The target is an N-acetyltransferase domain-containing protein.

Target sequence: MGDLEIRPTTAEDIPAVVAMLADDPLGARRESPDDLGPYLAAFERLRVDPNQHLVVAVRDGRVVGTLQLTIVPGLSRRGATRSIVEGVRIHRDERGGGLGTQLIEWAIDESRRQNCHLVQLTSDKTRTDAHRFYERLGFEASHTGFKLQL

Starting binder: ENDGSPLMGVKLTPKQRKAVALAVGWHIAENKTGSPPAKRGIRIYKNLNKSGIDVELGSNDFRSLYKIAEKQAKDDPDLAQAAEKLRKRLAQ

All structures and outcomes here are a model's predictions, plausible but never measured.

For Lys18Gly with Tyr45His, the model expects binding to hold. Binder position 18 loses its hydrogen bond to the target's Ala28 backbone and most of its contact with Pro33. The binder's His45 still rests on target Pro15 and Leu36, but lacks tyrosine's hydrogen bond to the Pro33 backbone. Binder Gln72 also lets go of target Arg92. The contacts don't explain why these losses cost so little. The start remains the working design.

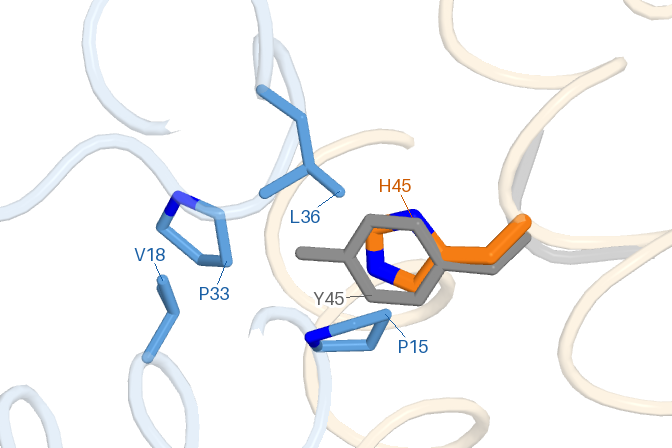
Tyr45His, with the old side chain in gray, the new one in orange, and target Pro15, Pro33 and Leu36 in blue. The close-ups each come from a single predicted structure, whose polar contacts are dashed; only those that persist from model to model count as bonds in the text.

Against the target, the Pro14Lys and Lys18Tyr mutant is predicted to perform better than the working design. Binder Pro14 has no lasting contact, whereas lysine forms a salt bridge with target Asp34. Binder Tyr18 keeps the old contacts with target Ala28 and Pro33. The charge pair may help, as may an aromatic ring against proline, but their effects can't be separated. Both swaps carry forward.

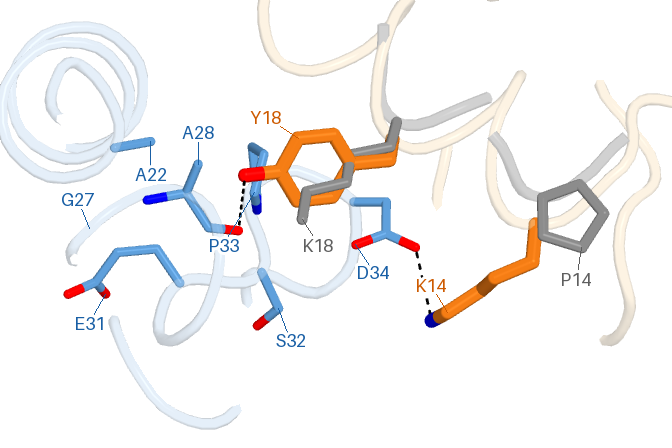
Pro14Lys and Lys18Tyr beside target Ala28, Pro33 and Asp34.

Introduced into this binder, Leu22Trp with Asn49Leu is a large setback for predicted binding, and the model can't place the mutant reliably. Binder Leu22 normally sits against target Ala19 and Pro33, where a big, rigid ring may not fit. Binder Asn49 only grazes target Asp34, Asp35 and Leu36 beforehand, though its swap could contribute. Neither is kept.

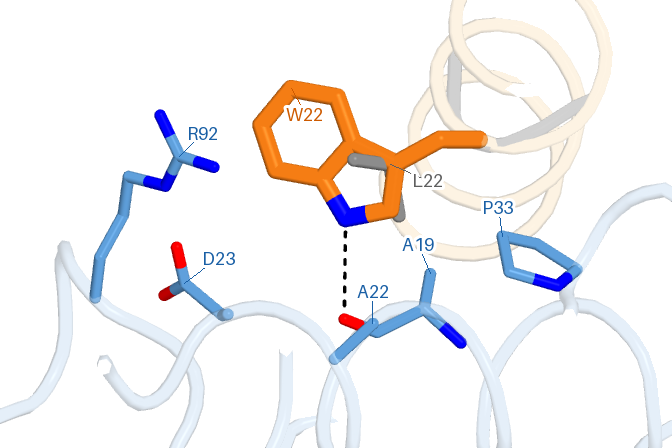
Leu22Trp near target Ala19, Ala22 and Pro33.

After Arg17Glu and Leu22Glu, the binder is expected to bind far more loosely, again with no trustworthy placement. The first swap replaces a salt bridge partner of target Asp34 with a like charge, and the second brings a charge to the nonpolar patch at target Ala19 and Pro33. Either could hurt, and both are dropped.

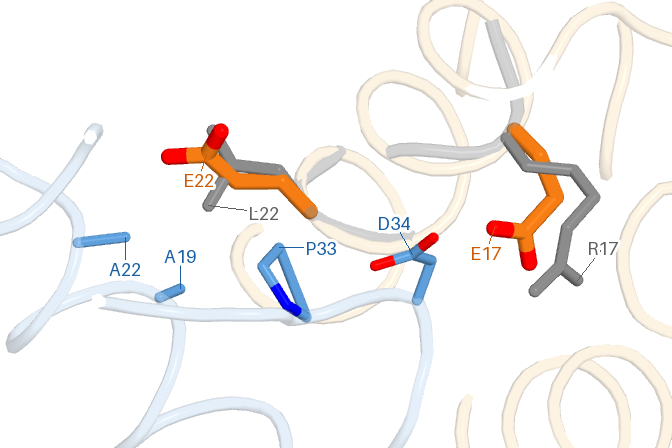
Arg17Glu and Leu22Glu, overlaid on the earlier design's pose, with target Ala19, Pro33 and Asp34.

For Thr33Val with Ile42Leu, the model expects binding to rise. In the binder's loop, Val33 keeps the backbone-to-backbone hydrogen bond with target Gly61 while losing the one from threonine's hydroxyl. On the binder's second helix, Leu42 retains contact with target Glu12 and also reaches Pro15. That extra nonpolar packing is a plausible reason, though neither swap is tested alone. Both join the working design.

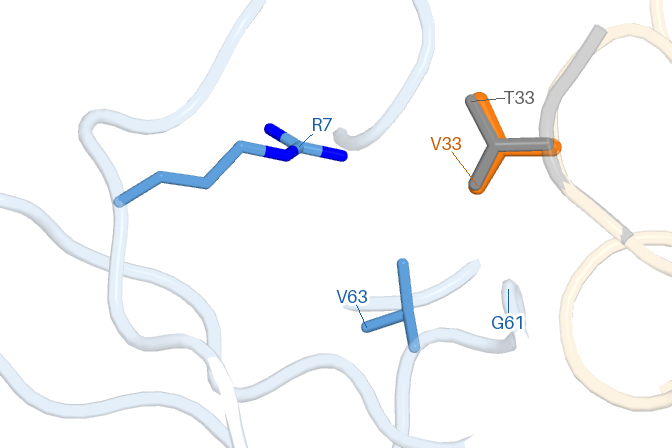
Thr33Val with target Arg7, Gly61 and Val63.

The Leu22Val mutant performs far worse than the working design in the model and is discarded. Valine still touches target Pro33 but no longer reaches Ala19. Since this swap comes alone, it suggests that being hydrophobic isn't enough at this spot on the first helix: the side chain also needs length.

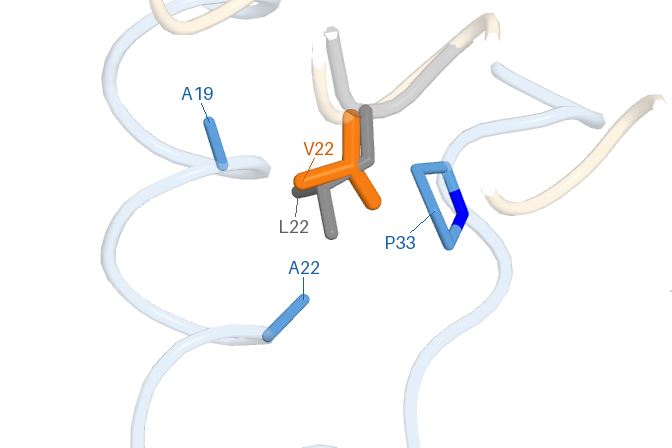
Leu22Val facing target Ala19, Ala22 and Pro33.

Glu30Asp is a predicted improvement for binding and is kept. Binder Glu30 has a salt bridge to target Arg92 and a backbone hydrogen bond to target Arg62. Aspartate trades these for a hydrogen bond to target His91, while staying near the like charge of Asp93. The shorter acid seems to suit this polar corner better, even at the price of a salt bridge.

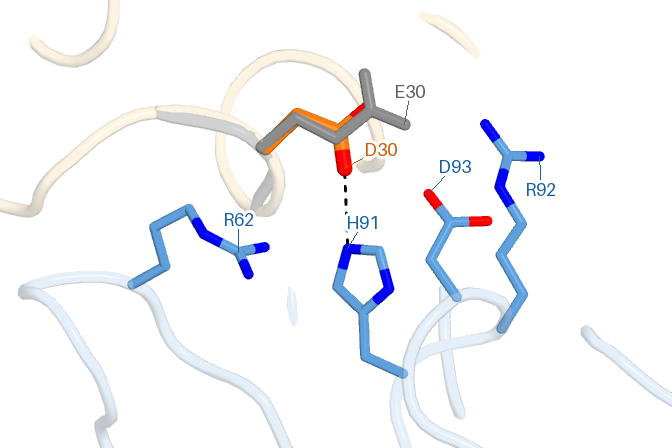
Glu30Asp among target Arg62, His91, Arg92 and Asp93.

After Tyr18Gln and Ala29Met, the binder is predicted to bind more loosely. Binder Gln18 keeps target Asp34 but loses Pro33. Binder Met29 reaches beyond target Ala16 to Met20, Val63 and His91, yet binder Trp26 loses target Met20 and binder Gln72 loses target Arg92. Methionine may be crowding its neighbors, or the missing ring may be the problem. The working design stands.

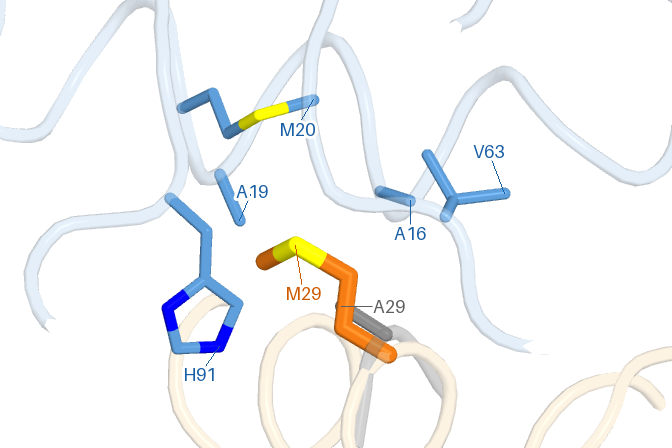
Ala29Met with target Ala16, Met20, Val63 and His91.

For Gly25Lys with Gln72His, the model expects binding to fall sharply and finds no convincing arrangement of the complex. Binder Gly25 lightly brushes target Pro15, Ala16 and Ala19, a nonpolar surface where a buried charge would probably be costly. Replacing binder Gln72 also puts its hydrogen bond to target Arg92 at risk. Neither swap stays.

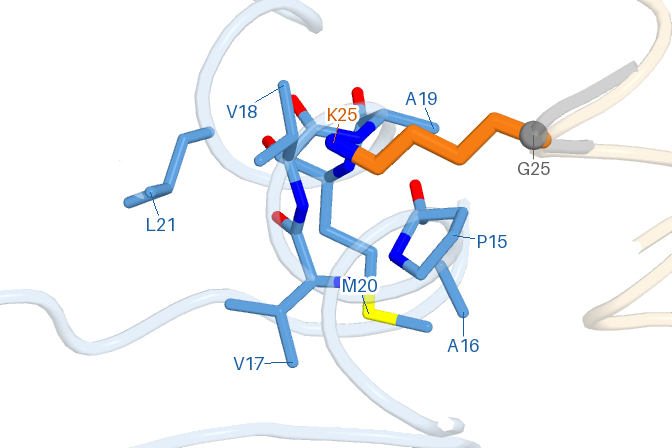
Gly25Lys, overlaid on the earlier design's pose, with target Pro15, Ala16 and Ala19.

Against the target, the Gln72Leu mutant is computed to perform worse than the working design and is set aside. Glutamine, on the binder's third helix, hydrogen bonds to target Arg92. Leucine's side chain can't do that and makes only glancing contact, so the lost bond is the likely cause.

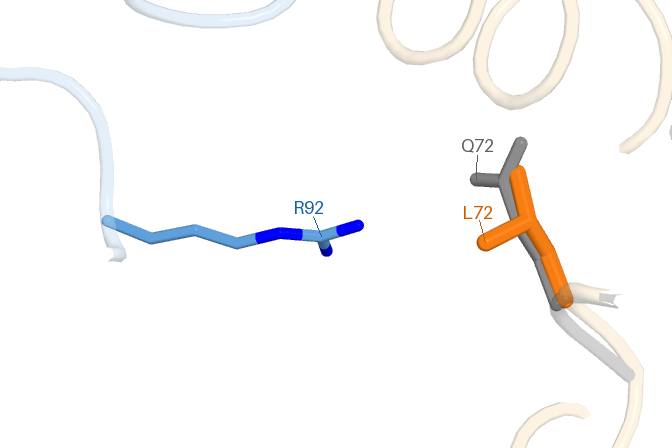
Gln72Leu opposite target Arg92.

Introduced into this binder, Gly25Leu is a neutral change for predicted binding. Where glycine hardly makes contact, leucine meets target Pro15, Val18, Ala19, Pro33 and Leu36, so there is room for a nonpolar side chain. Other contacts shift: binder Asp30 gains a salt bridge to target Arg92, for instance, but binder Ala21 loses target Pro33, and binder Leu42 loses target Glu12 and Pro15. Gains and losses seem to cancel, and glycine stays.

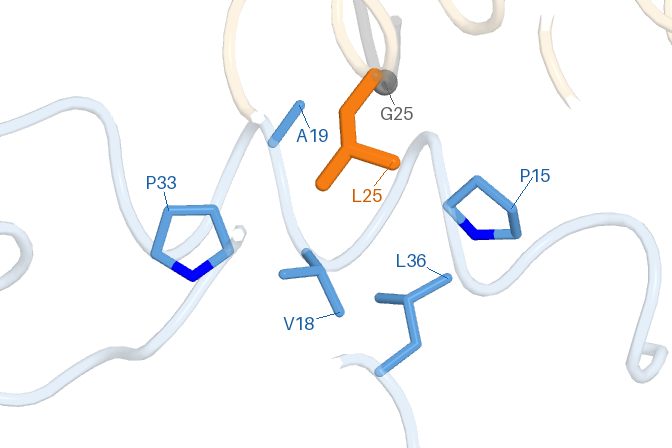
Gly25Leu among target Pro15, Val18, Ala19, Pro33 and Leu36.

After Leu22Met and Leu42Phe, the binder is expected to bind as before. Methionine preserves the contacts with target Ala19 and Pro33 and adds Ala22, consistent with a long, flexible, nonpolar chain standing in for leucine. Phenylalanine adds target Ala11 to Glu12 and Pro15. The extra contacts bring no clear benefit, so both leucines remain.

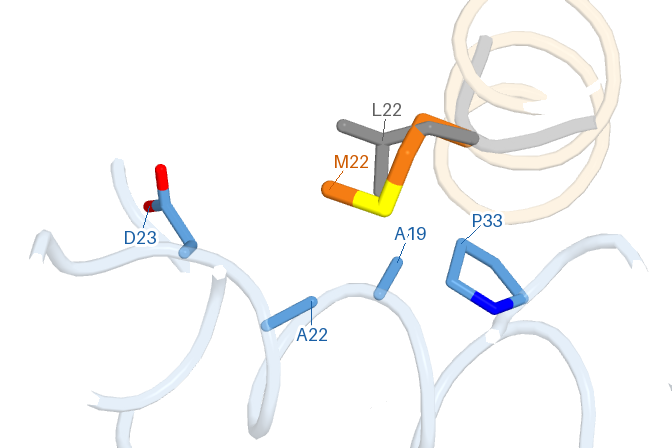
Leu22Met beside target Ala19, Ala22 and Pro33.

For Lys32Arg, the model expects binding to hold. Both long, positive side chains lie against target Gly61 from the binder's loop, and arginine finds no new partner. The working design keeps lysine.

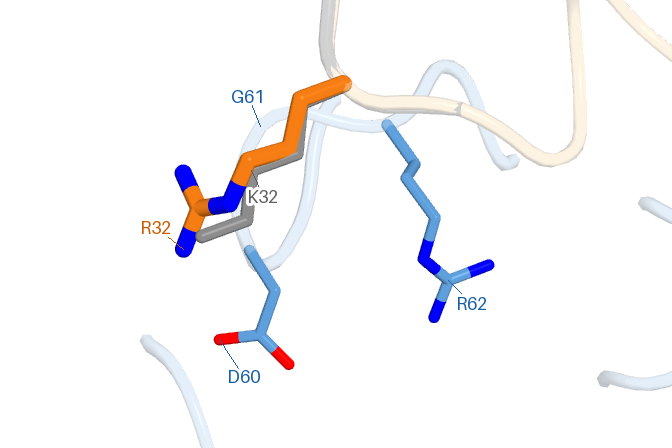
Lys32Arg alongside target Asp60, Gly61 and Arg62.

The Tyr18Met and Lys32His mutant is predicted to perform worse than the working design. Methionine still touches target Pro33 and Asp34, while histidine keeps target Gly61 and adds a hydrogen bond to the Asp60 backbone. These contacts don't account for the decline, although a flat ring may suit the target's proline better than methionine does. Both swaps are left behind.

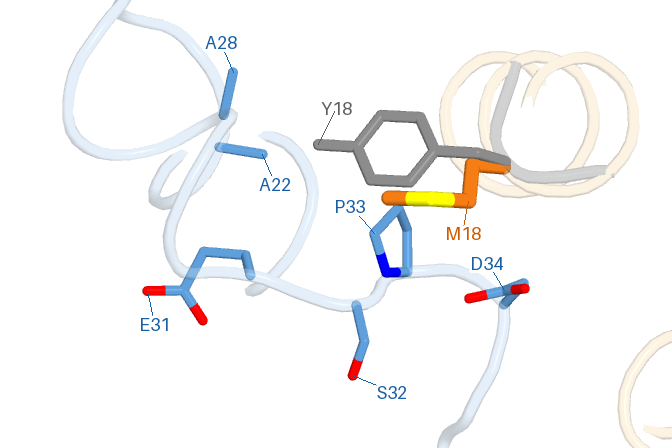
Tyr18Met near target Ala28, Pro33 and Asp34.

In this binder, Tyr45Leu is a setback for modelled binding. Leucine maintains the packing against target Pro15 and Leu36 but has no hydroxyl to offer the Pro33 backbone. New contacts from the binder's loop to target Asp60 and Glu12 apparently don't compensate, so tyrosine stays.

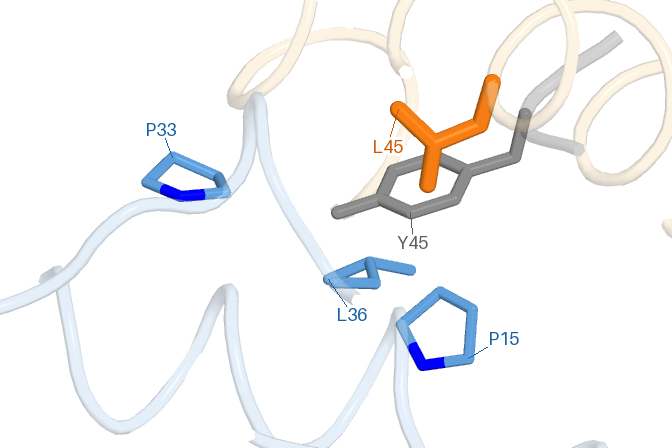
Tyr45Leu with target Pro15, Pro33 and Leu36.

After Arg17Tyr and Leu22Lys, the binder is predicted to bind much more loosely. Tyrosine lies against target Asp34 and hydrogen bonds to its backbone, where arginine by now only skims that residue. However, binder Lys22 loses target Ala19, and binder Ala21 loses target Pro33. Given the valine result, position 22 is the likelier culprit. Neither swap is kept.

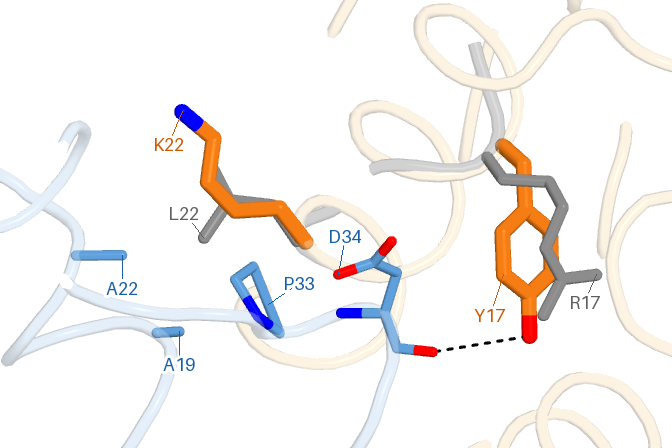
Arg17Tyr and Leu22Lys near target Ala19, Pro33 and Asp34.

The best design overall carries Pro14Lys, Lys18Tyr, Glu30Asp, Thr33Val and Ile42Leu. It is predicted to bind far better than the start, with a confidently modelled interface.

Final binder: ENDGSPLMGVKLTKKQRYAVALAVGWHIADNKVGSPPAKRGLRIYKNLNKSGIDVELGSNDFRSLYKIAEKQAKDDPDLAQAAEKLRKRLAQ

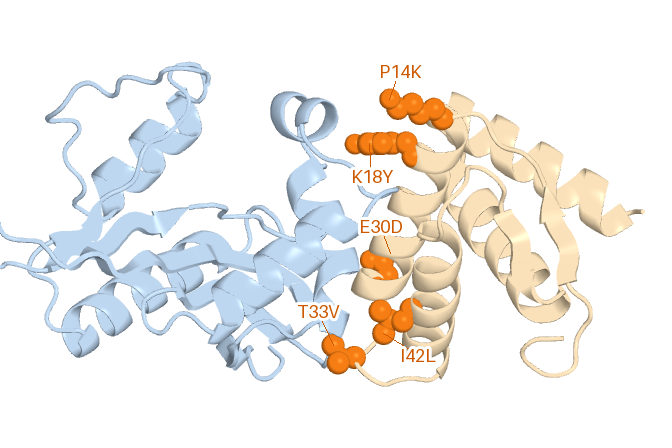
The final complex, with the target in pale blue, the binder in pale orange, and side chains that differ from the start as orange spheres.

Against this target, the predictions favor close nonpolar packing over its Pro15, Ala16, Ala19 and Pro33. Binder position 22 looks the most demanding: leucine works, and methionine appears tolerated. Around it, binder Ala21, Ile28 and Ala29 cover the same patch, and binder Trp26, never varied, stretches from target Ala19 to Arg92. Tyrosine is favored at binder position 45, where it both packs and hydrogen bonds. Binder Tyr18, Val33 and Leu42 are supported only by paired swaps, as is Lys14, whose salt bridge is absent from the final model.

At the polar edges, the predictions favor hydrogen bonds: binder Asp30 to target His91, binder Gln72 to target Arg92, binder Asn49 to the backbone of target Asp35 and Leu36, and the binder's loop backbone to target Gly61. They argue against shortening binder position 22 or putting leucine at 45 or 72. Less certainly, since those swaps come in pairs, they also disfavor a charge or tryptophan at 22 and lysine at 25.